# Fitting a nanobody to a methionine-rich groove on a ClpS core domain

The target was the ClpS core domain-containing protein from a marine metagenome; ClpS proteins are adaptors that deliver substrates to a bacterial protease. Its site posed a mixed chemical problem. Met41, Val44, Ile45, Met60, Met63, Leu64 and Val66 offered a greasy, pliable surface that rewards nonpolar side chains. Around it lay polar groups that need partners: acidic Asp36 and Glu42, the amides of Asn35, Asn37 and Gln68, and the ring of His67. A binder had to fill the first without stranding the second.

Target sequence: MEIVIETPQIQDPKRHVKVRPKIKKPNLFAVILVNDNFTTMEFVIYILKTIFEKSDEEAMAIMLNVHQKGKGTAGVYPFQIAEQKAYETKMAAQANEYPLQVELDEIDT

The binder was a nanobody, which reaches its target through three loops, CDR1 to CDR3. Its residues are numbered sequentially along the chain shown, not by an antibody scheme.

Starting binder sequence: QVQLQESGGGLVQTGGSLRLSCKASGRRLIFFTMAWSRQAPGKQREFVASIWSVLDETYYSGSVKGRFTVSRDNAKETVYLQMNDLKPEDSAVYYCAASGALGGGDDPEEYSYWGRGTQVTVSS

The two are predicted to dock like this:
């Protein structure tokens, strides 16, 4: 632990080292759906509305991004929530024999 | 589960126009990519055009681009193929096809549902 020495001069080029409590904001993670040629549009809309709680309009927009851009963000959450929703999506896809892939991307904040 | 019925085929002179229709039943058209393919005698079935169900995102084979326009009316559960500047090489049986898959587009093997076809004959 360094001792901080305060000088009486205002214009000191020497930097002061402060001990601050670490304020850690939780990193957010995007849950990303990946395009494929076998998972149906109806299934993607279903999971977006149920697992990710999207409106009809939002689910449609995300599905369009998956089709058009190859990937689309289903939602952004703290890690534990993002991981749970990705898991639920993979399980639902597997139960319906769809190859839908799900990725998690950390978002710097 | 999706049933497809084409109509609007017939005989037309070179340079003429036809509009084909494909009526879908059994399921809602809005969740399907719709495509037109064609097959001339002695040839393999070839892709003509497709339209992605939610957007009017369209794709065309090189041989028809600029002459053909695919469109749809989701309220009528119908897809159209407007064929202009027709050539004898456009003569074929035209098939409507549907796929519910999120991706894909121009591969006939991606389509699970097919109509019976409608004949188009372009005379010289």
């Amino acid at each position: 632990m360094e001792i901080v020495i305060e000088t009486p001069q205002i214009q000191d080029p020497k930097r002061h080292v402060k001990v601050r409590p670490k304020i850690k904001k939780p990193n957010l993670f995007a849950v990303i759906l990946v395009n494929d040629n076998f998972t149906t549009m109806e299934f993607v809309i279903y999971i977006l509305k149920t697992i990710f709680e999207k409106s009809d309009e939002e689910a449609m927009a995300i599905m369009l991004n998956v089709h058009q851009k190859g990937k689309g963000t289903a939602g952004v959450y703290p890690f534990q929530i993002a991981e749970q929703k990705a898991y639920e999506t993979k399980m639902a896809a597997q139960a319906n024999e769809y190859p839908l892939q799900v990725e998690l991307d950390e978002i710097d904040t | 589960q999706v049933q497809l019925q084409e109509s609007g085929g017939g005989l037309v002179q070179t340079g003429g126009s036809l509009r084909l229709s494909c009526k879908a039943s059994g399921r809602r058209l809005i969740f399907f990519t719709m495509a037109w393919s064609r097959q001339a005698p002695g040839k393999q079935r070839e892709f003509v055009a497709s339209i992605w169900s939610v957007l009017d995102e369209t794709y065309y084979s090189g041989s028809v681009k600029g002459r053909f326009t695919v469109s749809r009316d989701n309220a009528k559960e119908t897809v159209y193929l407007q064929m202009n500047d027709l050539k004898p090489e456009d003569s074929a049986v035209y098939y409507c096809a549907a796929s519910g898959a999120l991706g894909g587009g121009d591969d006939p093997e991606e389509y699970s549902y097919w109509g019976r076809g409608t004949q188009v004959t372009v005379s010289s």

Structures and outcomes alike were computed from modelled interfaces; nothing was measured. Each candidate below was compared with the incumbent, the best design so far, which at first was the starting binder.

## p.Phe31Leu, p.Val54Pro and p.Leu102Ile

The first candidate changed all three loops. In CDR1, Phe31 lay against the target's Glu42 and Met60. In CDR2, Val54 touched Met60 and Leu64. In CDR3, Leu102 sat among Asn35, Met63 and Val66, while its backbone hydrogen-bonded to Thr39 and His67.

In this triple variant, recognition of the target was predicted to be poorer than in the incumbent, which stayed in place. The model gave no reliable placement for the new side chains, so the contacts cannot explain the result or say which mutation mattered.

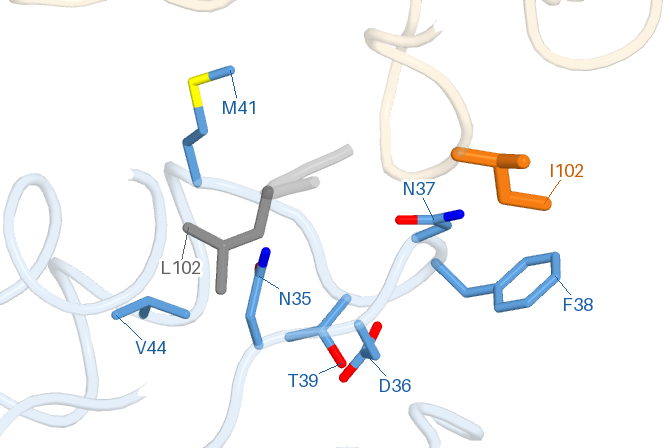
Close-up of p.Leu102Ile laid onto the earlier design's pose, with the old side chain gray, the new one orange and target residues, including Asn35, Thr39, Met41 and Val44, blue. Throughout, dashed lines are the polar contacts of just the one model drawn; a bond that most other predictions lack is treated as absent in the text.

## p.Phe31Gly, p.Tyr59Phe and p.Gly100Ser

The next candidate again replaced Phe31, along with Tyr59 in CDR2, which had no steady target contact, and Gly100 in CDR3, whose backbone hydrogen-bonded with the backbone of the target's Met41.

For this variant, binding to the target probably deteriorated, and by a large margin; the incumbent was kept. No trustworthy pose emerged. Glycine has no side chain to cover Met60, which may have contributed, but the three mutations were not separated.

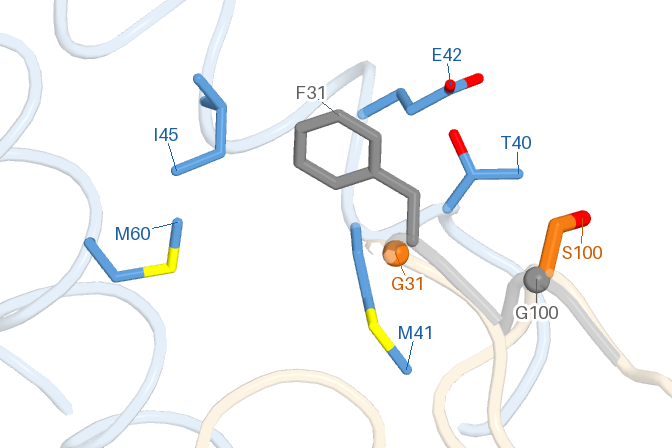
Close-up of p.Phe31Gly and p.Gly100Ser laid onto the earlier design's pose, near target residues Met41, Glu42, Ile45 and Met60.

## p.Phe31Tyr, p.Leu102Ile and p.Gly105Arg

This candidate kept an aromatic ring at position 31, exchanged Leu102 for its branched isomer, and put a positive charge at Gly105, a CDR3 residue without a steady target contact.

After these mutations, the binder was predicted to hold on to the target more tightly than the incumbent did, so all three were carried forward. Tyr31 kept Glu42 and Met60 and added Ile45. Ile102 kept its backbone hydrogen bonds and packed against Met41, Met63 and Val66, giving up Asn35. Arg105 found no steady partner, and Gly103 lost a backbone hydrogen bond to Asn35. The fuller nonpolar contact may have helped, though no single mutation can claim the gain.

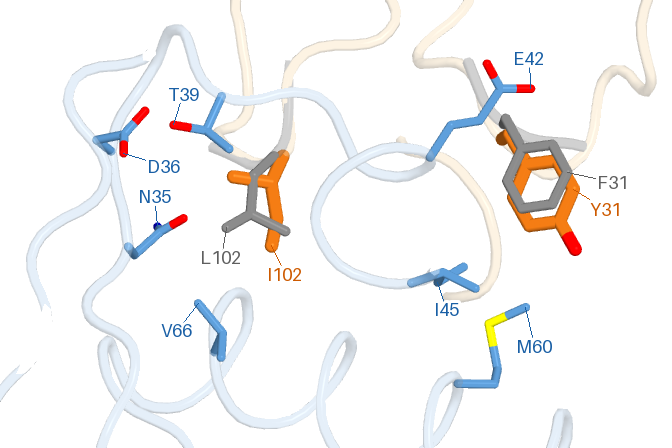
Close-up of p.Phe31Tyr and p.Leu102Ile, with target residues including Glu42, Ile45, Met60 and Val66.

## p.Asp56Gly

Asp56, in CDR2, had no steady contact with the target, so this single mutation tested a residue beside the interface rather than in it.

When p.Asp56Gly was assessed, the binder was predicted to underperform the incumbent by a wide margin, and Asp56 was retained. The new loop had no dependable pose. Direct contacts do not account for the loss; glycine's extra flexibility may have unsettled CDR2.

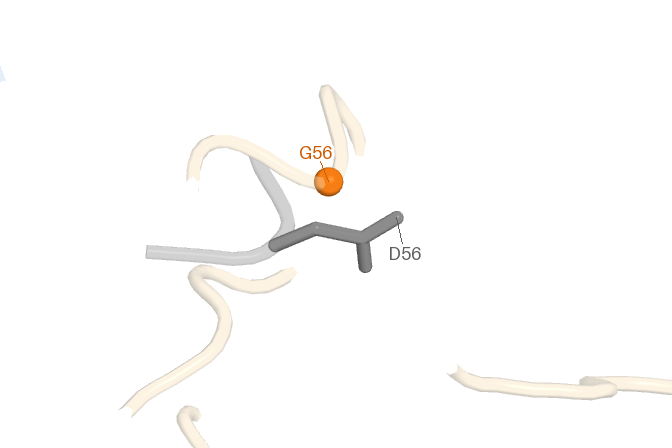
Close-up of p.Asp56Gly, where no target residue is close enough to be drawn.

## p.Ile102Met

Ile102 of the incumbent packed on the target's Met41, Met63 and Val66. Methionine is also nonpolar, but longer and more flexible.

The interface after p.Ile102Met was plausibly less stable, and isoleucine stayed. Met102 kept both backbone hydrogen bonds and touched more residues, reaching Asn35, Asp36, Thr39 and Val44 as well as Met63 and Val66, but it lost Met41. In CDR2, Val54 let go of Leu64, Leu55 let go of Gln68, and Glu57 exchanged its hydrogen bond to His67 for one to Gln68. The longer side chain's gains may not have repaid those losses.

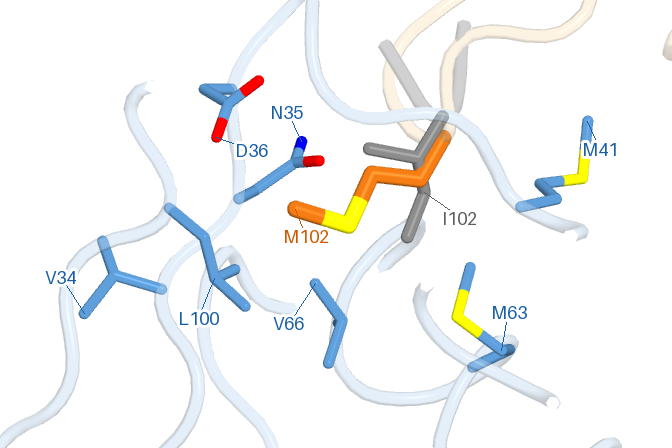
Close-up of p.Ile102Met, with target residues including Asn35, Asp36, Met41, Met63 and Val66.

## p.Arg27Asn, p.Leu55Met and p.Gly103Asp

Here Arg27, which formed a salt bridge with the target's Glu42, lost its charge. Leu55, packed on Leu64 and Gln68, became methionine, and Gly103, joined backbone to backbone with Asp36, became acidic.

For the binder carrying these mutations, association with the target was predicted to be strongly disfavored relative to the incumbent, which was retained. The new contacts could not be resolved. Losing the positive charge opposite Glu42 is one plausible cause, but the trio cannot isolate it.

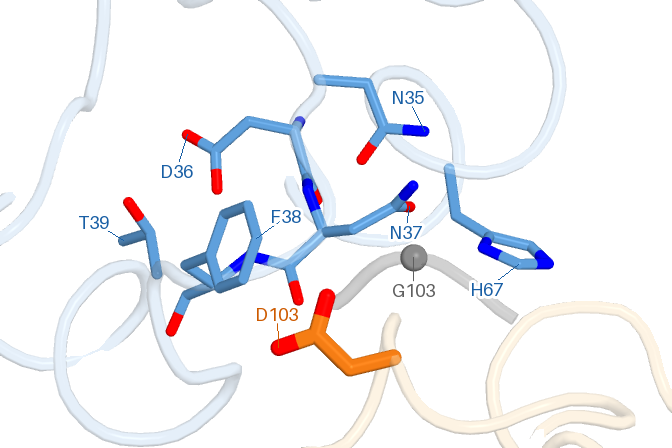
Close-up of p.Gly103Asp laid onto the earlier design's pose, near target residues Asn35, Asp36, Thr39 and His67.

## p.Leu55Met, p.Gly100Asn and p.Arg105Val

Leu55 was again changed to methionine, now with Gly100, still hydrogen-bonded through its backbone to Met41's, and Arg105, still without a steady partner.

In this variant, recognition of the target was predicted to be far poorer than in the incumbent, and none of the mutations was adopted. With no confident placement, the cause stays open; a side chain at Gly100 may have been hard to accommodate.

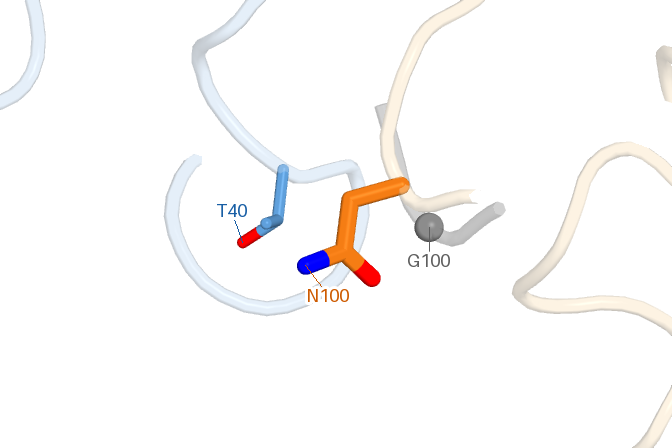
Close-up of p.Gly100Asn laid onto the earlier design's pose, near the target's Thr40.

## p.Tyr31Phe, p.Ile102Gly and p.Gly103Ile

This candidate removed the hydroxyl of Tyr31, which packed on Glu42, Ile45 and Met60. It also stripped the side chain from Ile102 and gave its neighbor Gly103 a bulky one.

Binding to the target probably deteriorated badly, and the incumbent stood. The altered residues had no reliable pose. Glycine at 102 could not supply isoleucine's nonpolar contact, a likely contributor among three untested separately.

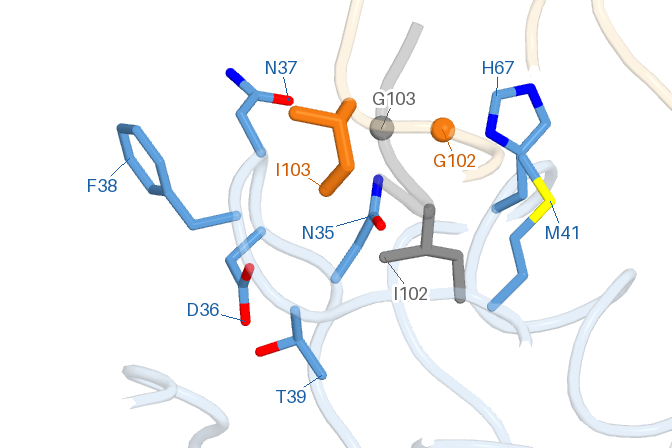
Close-up of p.Ile102Gly and p.Gly103Ile laid onto the earlier design's pose, near target residues Asn35, Asp36, Met41 and His67.

## p.Val54Pro

Proline returned to position 54, this time alone. Val54 in CDR2 lay against the target's Met60 and Leu64.

After p.Val54Pro, the binder was predicted to hold on to the target more tightly than the incumbent did, and the mutation was carried forward. Pro54 packed on Met41 and Met63 instead. Its compact nonpolar ring plausibly suits those methionines.

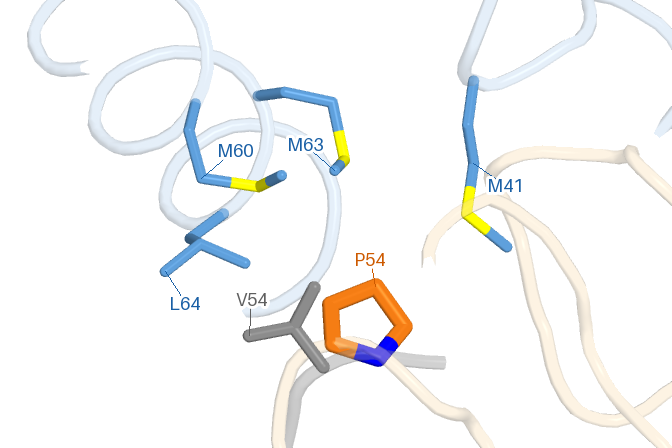
Close-up of p.Val54Pro, with target residues Met41, Met60, Met63 and Leu64.

## p.Arg28Pro, p.Tyr31Leu and p.Pro108Glu

Of these three residues, only Tyr31 had a steady target contact, by now with Glu42 and Met60. Arg28 in CDR1 and Pro108 in CDR3 had none.

When the trio was assessed, the binder was predicted to outperform the incumbent, and all three mutations were kept. Leu31 packed on Met41 and Glu42, while Pro28 and Glu108 still lacked steady contacts. An aliphatic side chain may suit Met41, but the credit remains shared. The incumbent now held all three residues of the very first candidate, in a different background, so their value appears to depend on context.

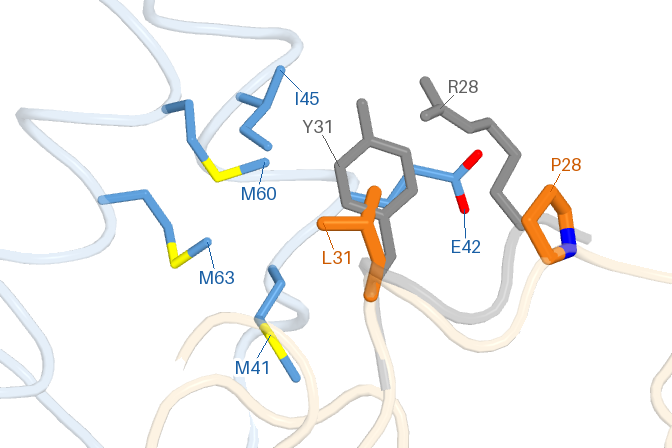
Close-up of p.Arg28Pro and p.Tyr31Leu, with target residues including Met41, Glu42, Ile45 and Met60.

## p.Glu57Trp

Glu57, in CDR2, hydrogen-bonded to the target's His67. This lone mutation replaced its acidic group with a large aromatic one.

The interface after p.Glu57Trp was plausibly much less stable, so Glu57 was kept. Trp57 had no dependable pose. Losing the acidic partner for His67 is a likely reason.

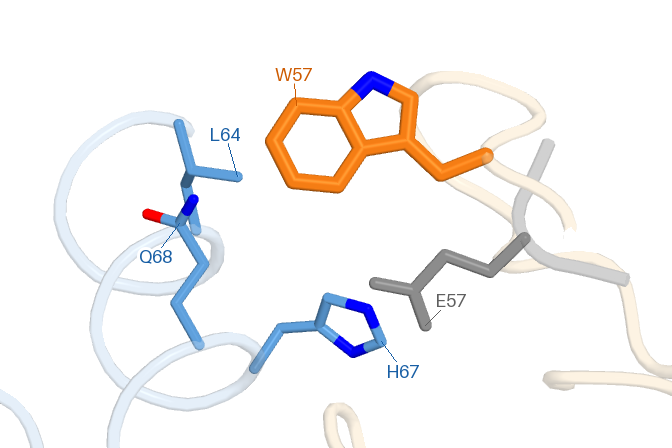
Close-up of p.Glu57Trp, with target residues Leu64, His67 and Gln68.

## p.Thr33Phe, p.Gly100Tyr and p.Arg105Asn

Thr33 in CDR1 only grazed the target's Met41, and Gly100 held its backbone hydrogen bond with the same residue. Both received aromatic rings, while the contact-free Arg105 became a neutral amide.

For the binder carrying this set, association with the target was predicted to be heavily disfavored relative to the incumbent, which was unchanged. No clear pose was found; two bulky rings near Met41 may have crowded the site.

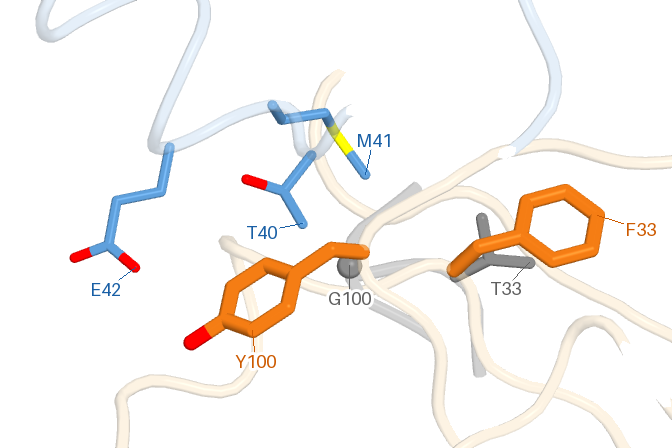
Close-up of p.Thr33Phe and p.Gly100Tyr laid onto the earlier design's pose, near target residues Thr40, Met41 and Glu42.

## p.Gly103Leu

Gly103 paired backbone to backbone with the target's Asp36. Leucine tested, on its own, whether this spot in CDR3 could also hold a nonpolar side chain.

In the p.Gly103Leu variant, recognition of the target was predicted to be far poorer than in the incumbent, and glycine was retained. Leu103 packed on Asn35, Val44, Met63 and Val66, and its backbone bonded to Thr39 and His67 instead of Asp36. Meanwhile Ile102 lost Met63. The newcomer may have competed with Ile102 for the same greasy surface, so more contacts did not mean a better predicted fit.

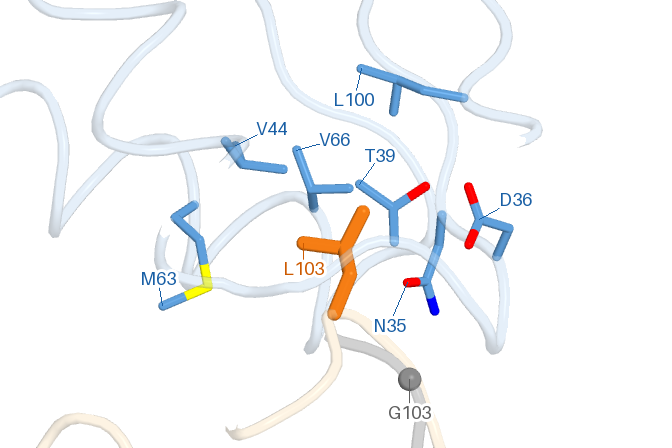
Close-up of p.Gly103Leu, with target residues including Asn35, Asp36, Val44, Met63 and Val66.

## p.Thr33Val, p.Ala101Leu and p.Gly103Phe

Thr33 still just brushed Met41, Ala101 packed its small side chain on the target's Phe38, and Gly103 kept its backbone pairing with Asp36. All three became more nonpolar, two of them much larger.

Binding to the target probably deteriorated sharply, and the incumbent was kept. The model could not place the new residues with confidence. Added bulk in CDR3 is a reasonable suspect, though not an isolated one.

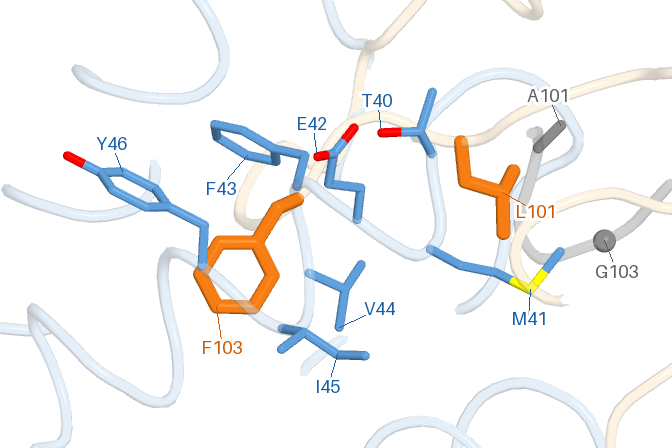
Close-up of p.Ala101Leu and p.Gly103Phe laid onto the earlier design's pose, near target residues including Met41, Glu42, Phe43 and Val44.

## p.Ala101Arg

This time Ala101, resting on Phe38, was changed alone, to a long, positively charged residue.

After p.Ala101Arg, the binder was predicted to hold on to the target much more loosely than the incumbent did, and alanine stayed. Yet Arg101 kept Phe38, its side chain hydrogen-bonded to the backbone of Asn37, and Ile102 gained Thr40. The contacts do not explain the loss; the cost of burying a charge is one possibility.

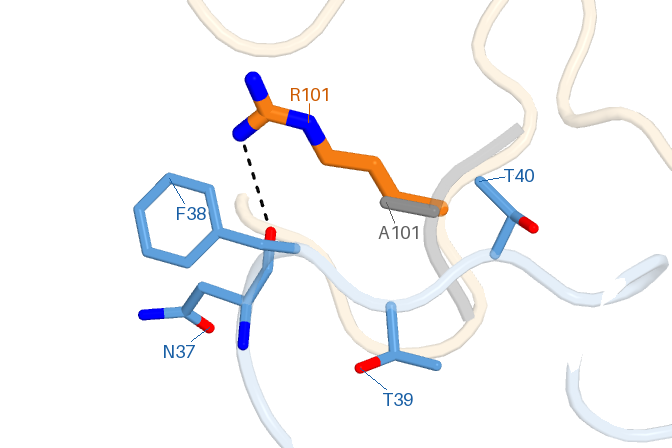
Close-up of p.Ala101Arg, with target residues Asn37, Phe38, Thr39 and Thr40.

## p.Glu110Asn

Glu110, late in CDR3, had hydrogen-bonded to the target's Asn37 in the starting binder but only grazed it in the incumbent. Asparagine swapped its charge for a neutral amide.

When p.Glu110Asn was assessed, the binder was predicted to outperform the incumbent, and the mutation was carried forward. Asn110 lightly touched Asn37 and Phe38. Removing a negative charge close to acidic Asp36 may have helped.

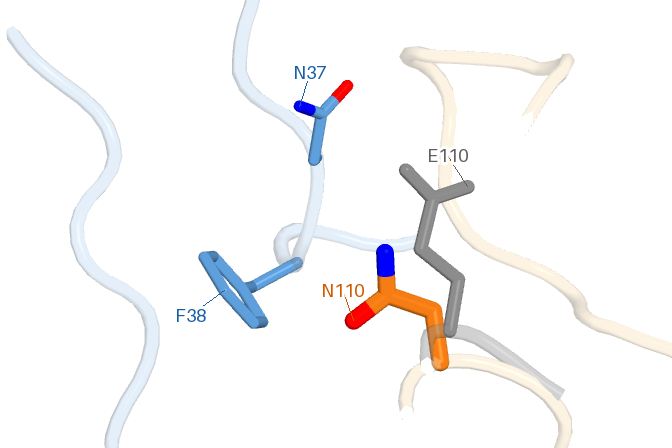
Close-up of p.Glu110Asn, with target residues Asn37 and Phe38.

## p.Arg27Gln, p.Leu31Phe and p.Asn110Ser

Arg27 still bridged to Glu42, Leu31 now packed on Met41, Glu42 and Ile45, and Asn110 made its light contacts. The candidate neutralized the first, restored an aromatic ring at the second and shortened the third.

The interface after these mutations was plausibly less stable, and the incumbent remained. Gln27 had no steady contact. Phe31 traded Ile45 for Met60 and Met63, and Ser110 packed on Asn37. Trp52 gained a hydrogen bond to His67, Ala101 gained Asn37, and Gly103's backbone switched from His67 to Asn35. The lost salt bridge may have outweighed these gains, but it was not tested alone.

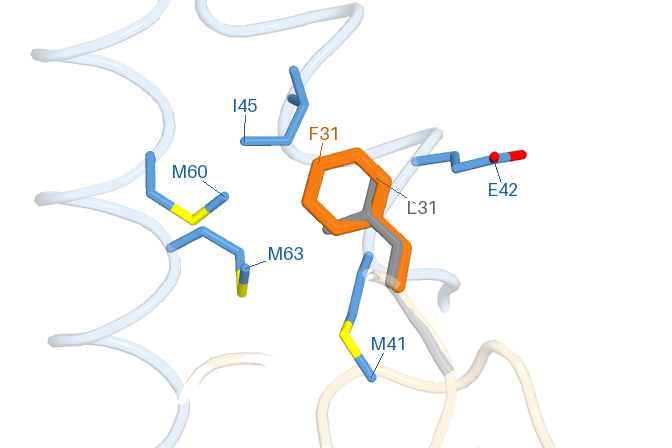
Close-up of p.Leu31Phe, with target residues including Met41, Glu42, Ile45, Met60 and Met63.

## p.Leu31Phe, p.Phe32Tyr and p.Asn110Glu

Phenylalanine was tried again at 31, with a hydroxyl added to Phe32, which skimmed Met41 and Glu42, and the original glutamate put back at 110.

For the binder carrying this trio, association with the target was predicted to be strongly disfavored relative to the incumbent, which held. Phe31 swapped Ile45 for Met60, and Tyr32 skimmed the same residues as before. Glu110 packed on and hydrogen-bonded to Asn37, Trp52 gained a hydrogen bond to His67, Ala101 reached Asn37, and Gly103 lost His67. The restored negative charge may have hurt despite its hydrogen bond, though three mutations share the result.

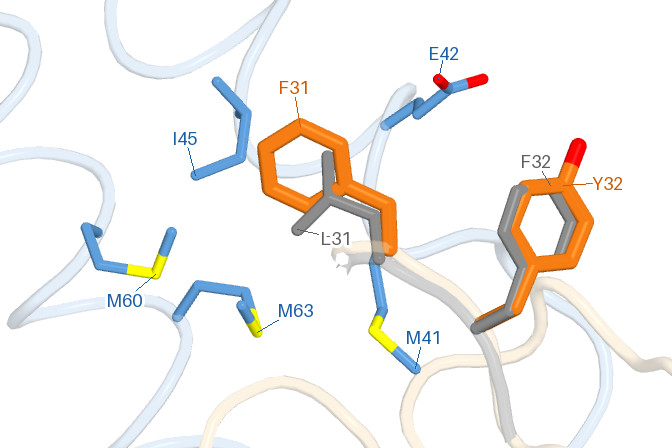
Close-up of p.Leu31Phe and p.Phe32Tyr, with target residues including Met41, Glu42, Ile45 and Met60.

## p.Ile102Val

Ile102 now packed on the target's Met41, Val44, Met63, Val66 and His67, with backbone hydrogen bonds to Thr39 and His67. Valine has the same branching but one carbon fewer.

In the p.Ile102Val variant, recognition of the target was predicted to be poorer than in the incumbent, so isoleucine was kept. Val102 touched the same residues, while Gly103's backbone exchanged His67 for Asn35. The smaller side chain probably filled the greasy surface less completely.

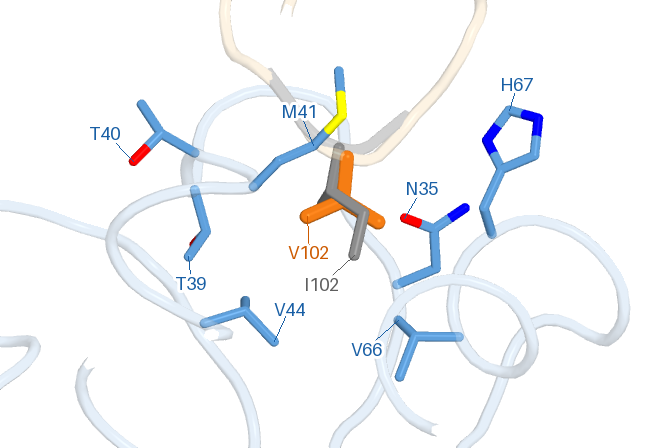
Close-up of p.Ile102Val, with target residues including Thr39, Met41, Val44, Val66 and His67.

## The final design

The last incumbent was the overall best, predicted to bind far better than the starting binder. It carried p.Arg28Pro, p.Phe31Leu, p.Val54Pro, p.Leu102Ile, p.Gly105Arg, p.Pro108Glu and p.Glu110Asn.

Final binder sequence: QVQLQESGGGLVQTGGSLRLSCKASGRPLILFTMAWSRQAPGKQREFVASIWSPLDETYYSGSVKGRFTVSRDNAKETVYLQMNDLKPEDSAVYYCAASGAIGGRDDEENYSYWGRGTQVTVSS

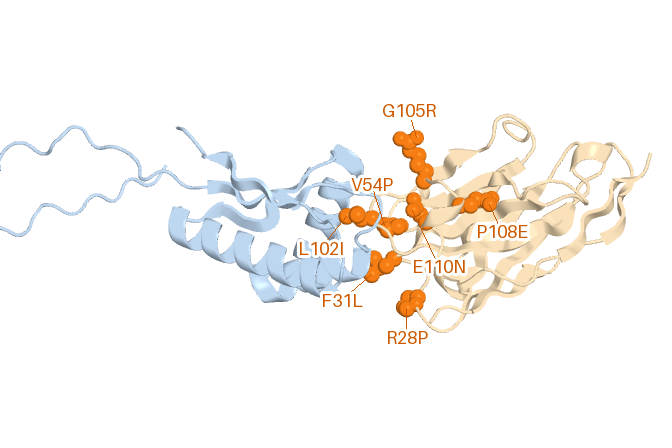
The whole final complex, with the target pale blue, the binder pale orange and the side chains that differ from the start shown as orange spheres.

## What this target wants from a binder

The predictions favored a nonpolar core with polar anchors at its edge. At the center, position 102 wanted isoleucine: methionine and valine each fared worse alone. Proline at 54 helped when tested alone in the later background, and leucine at 31 belonged to the best design, though its effect was never isolated. Trp52 and Leu55 completed the nonpolar surface; Trp52 was never varied, and Leu55 was changed only in company.

At the edge, Glu57 was clearly preferred to tryptophan opposite the target's His67. Arg27 faced Glu42, and both candidates that removed its charge did worse, but always alongside other mutations. At 110, neutral asparagine was favored over glutamate.

In CDR3, the predictions favored staying small where the backbone does the work. Leucine at Gly103 and arginine at Ala101 were each strongly disfavored alone, and every candidate that enlarged Gly100 also fared far worse, though never by that change alone. Asp56 deserves caution too: it touched nothing steadily, yet its loss was costly. Above all, extra contacts were a poor guide by themselves, since several losing candidates had gained them.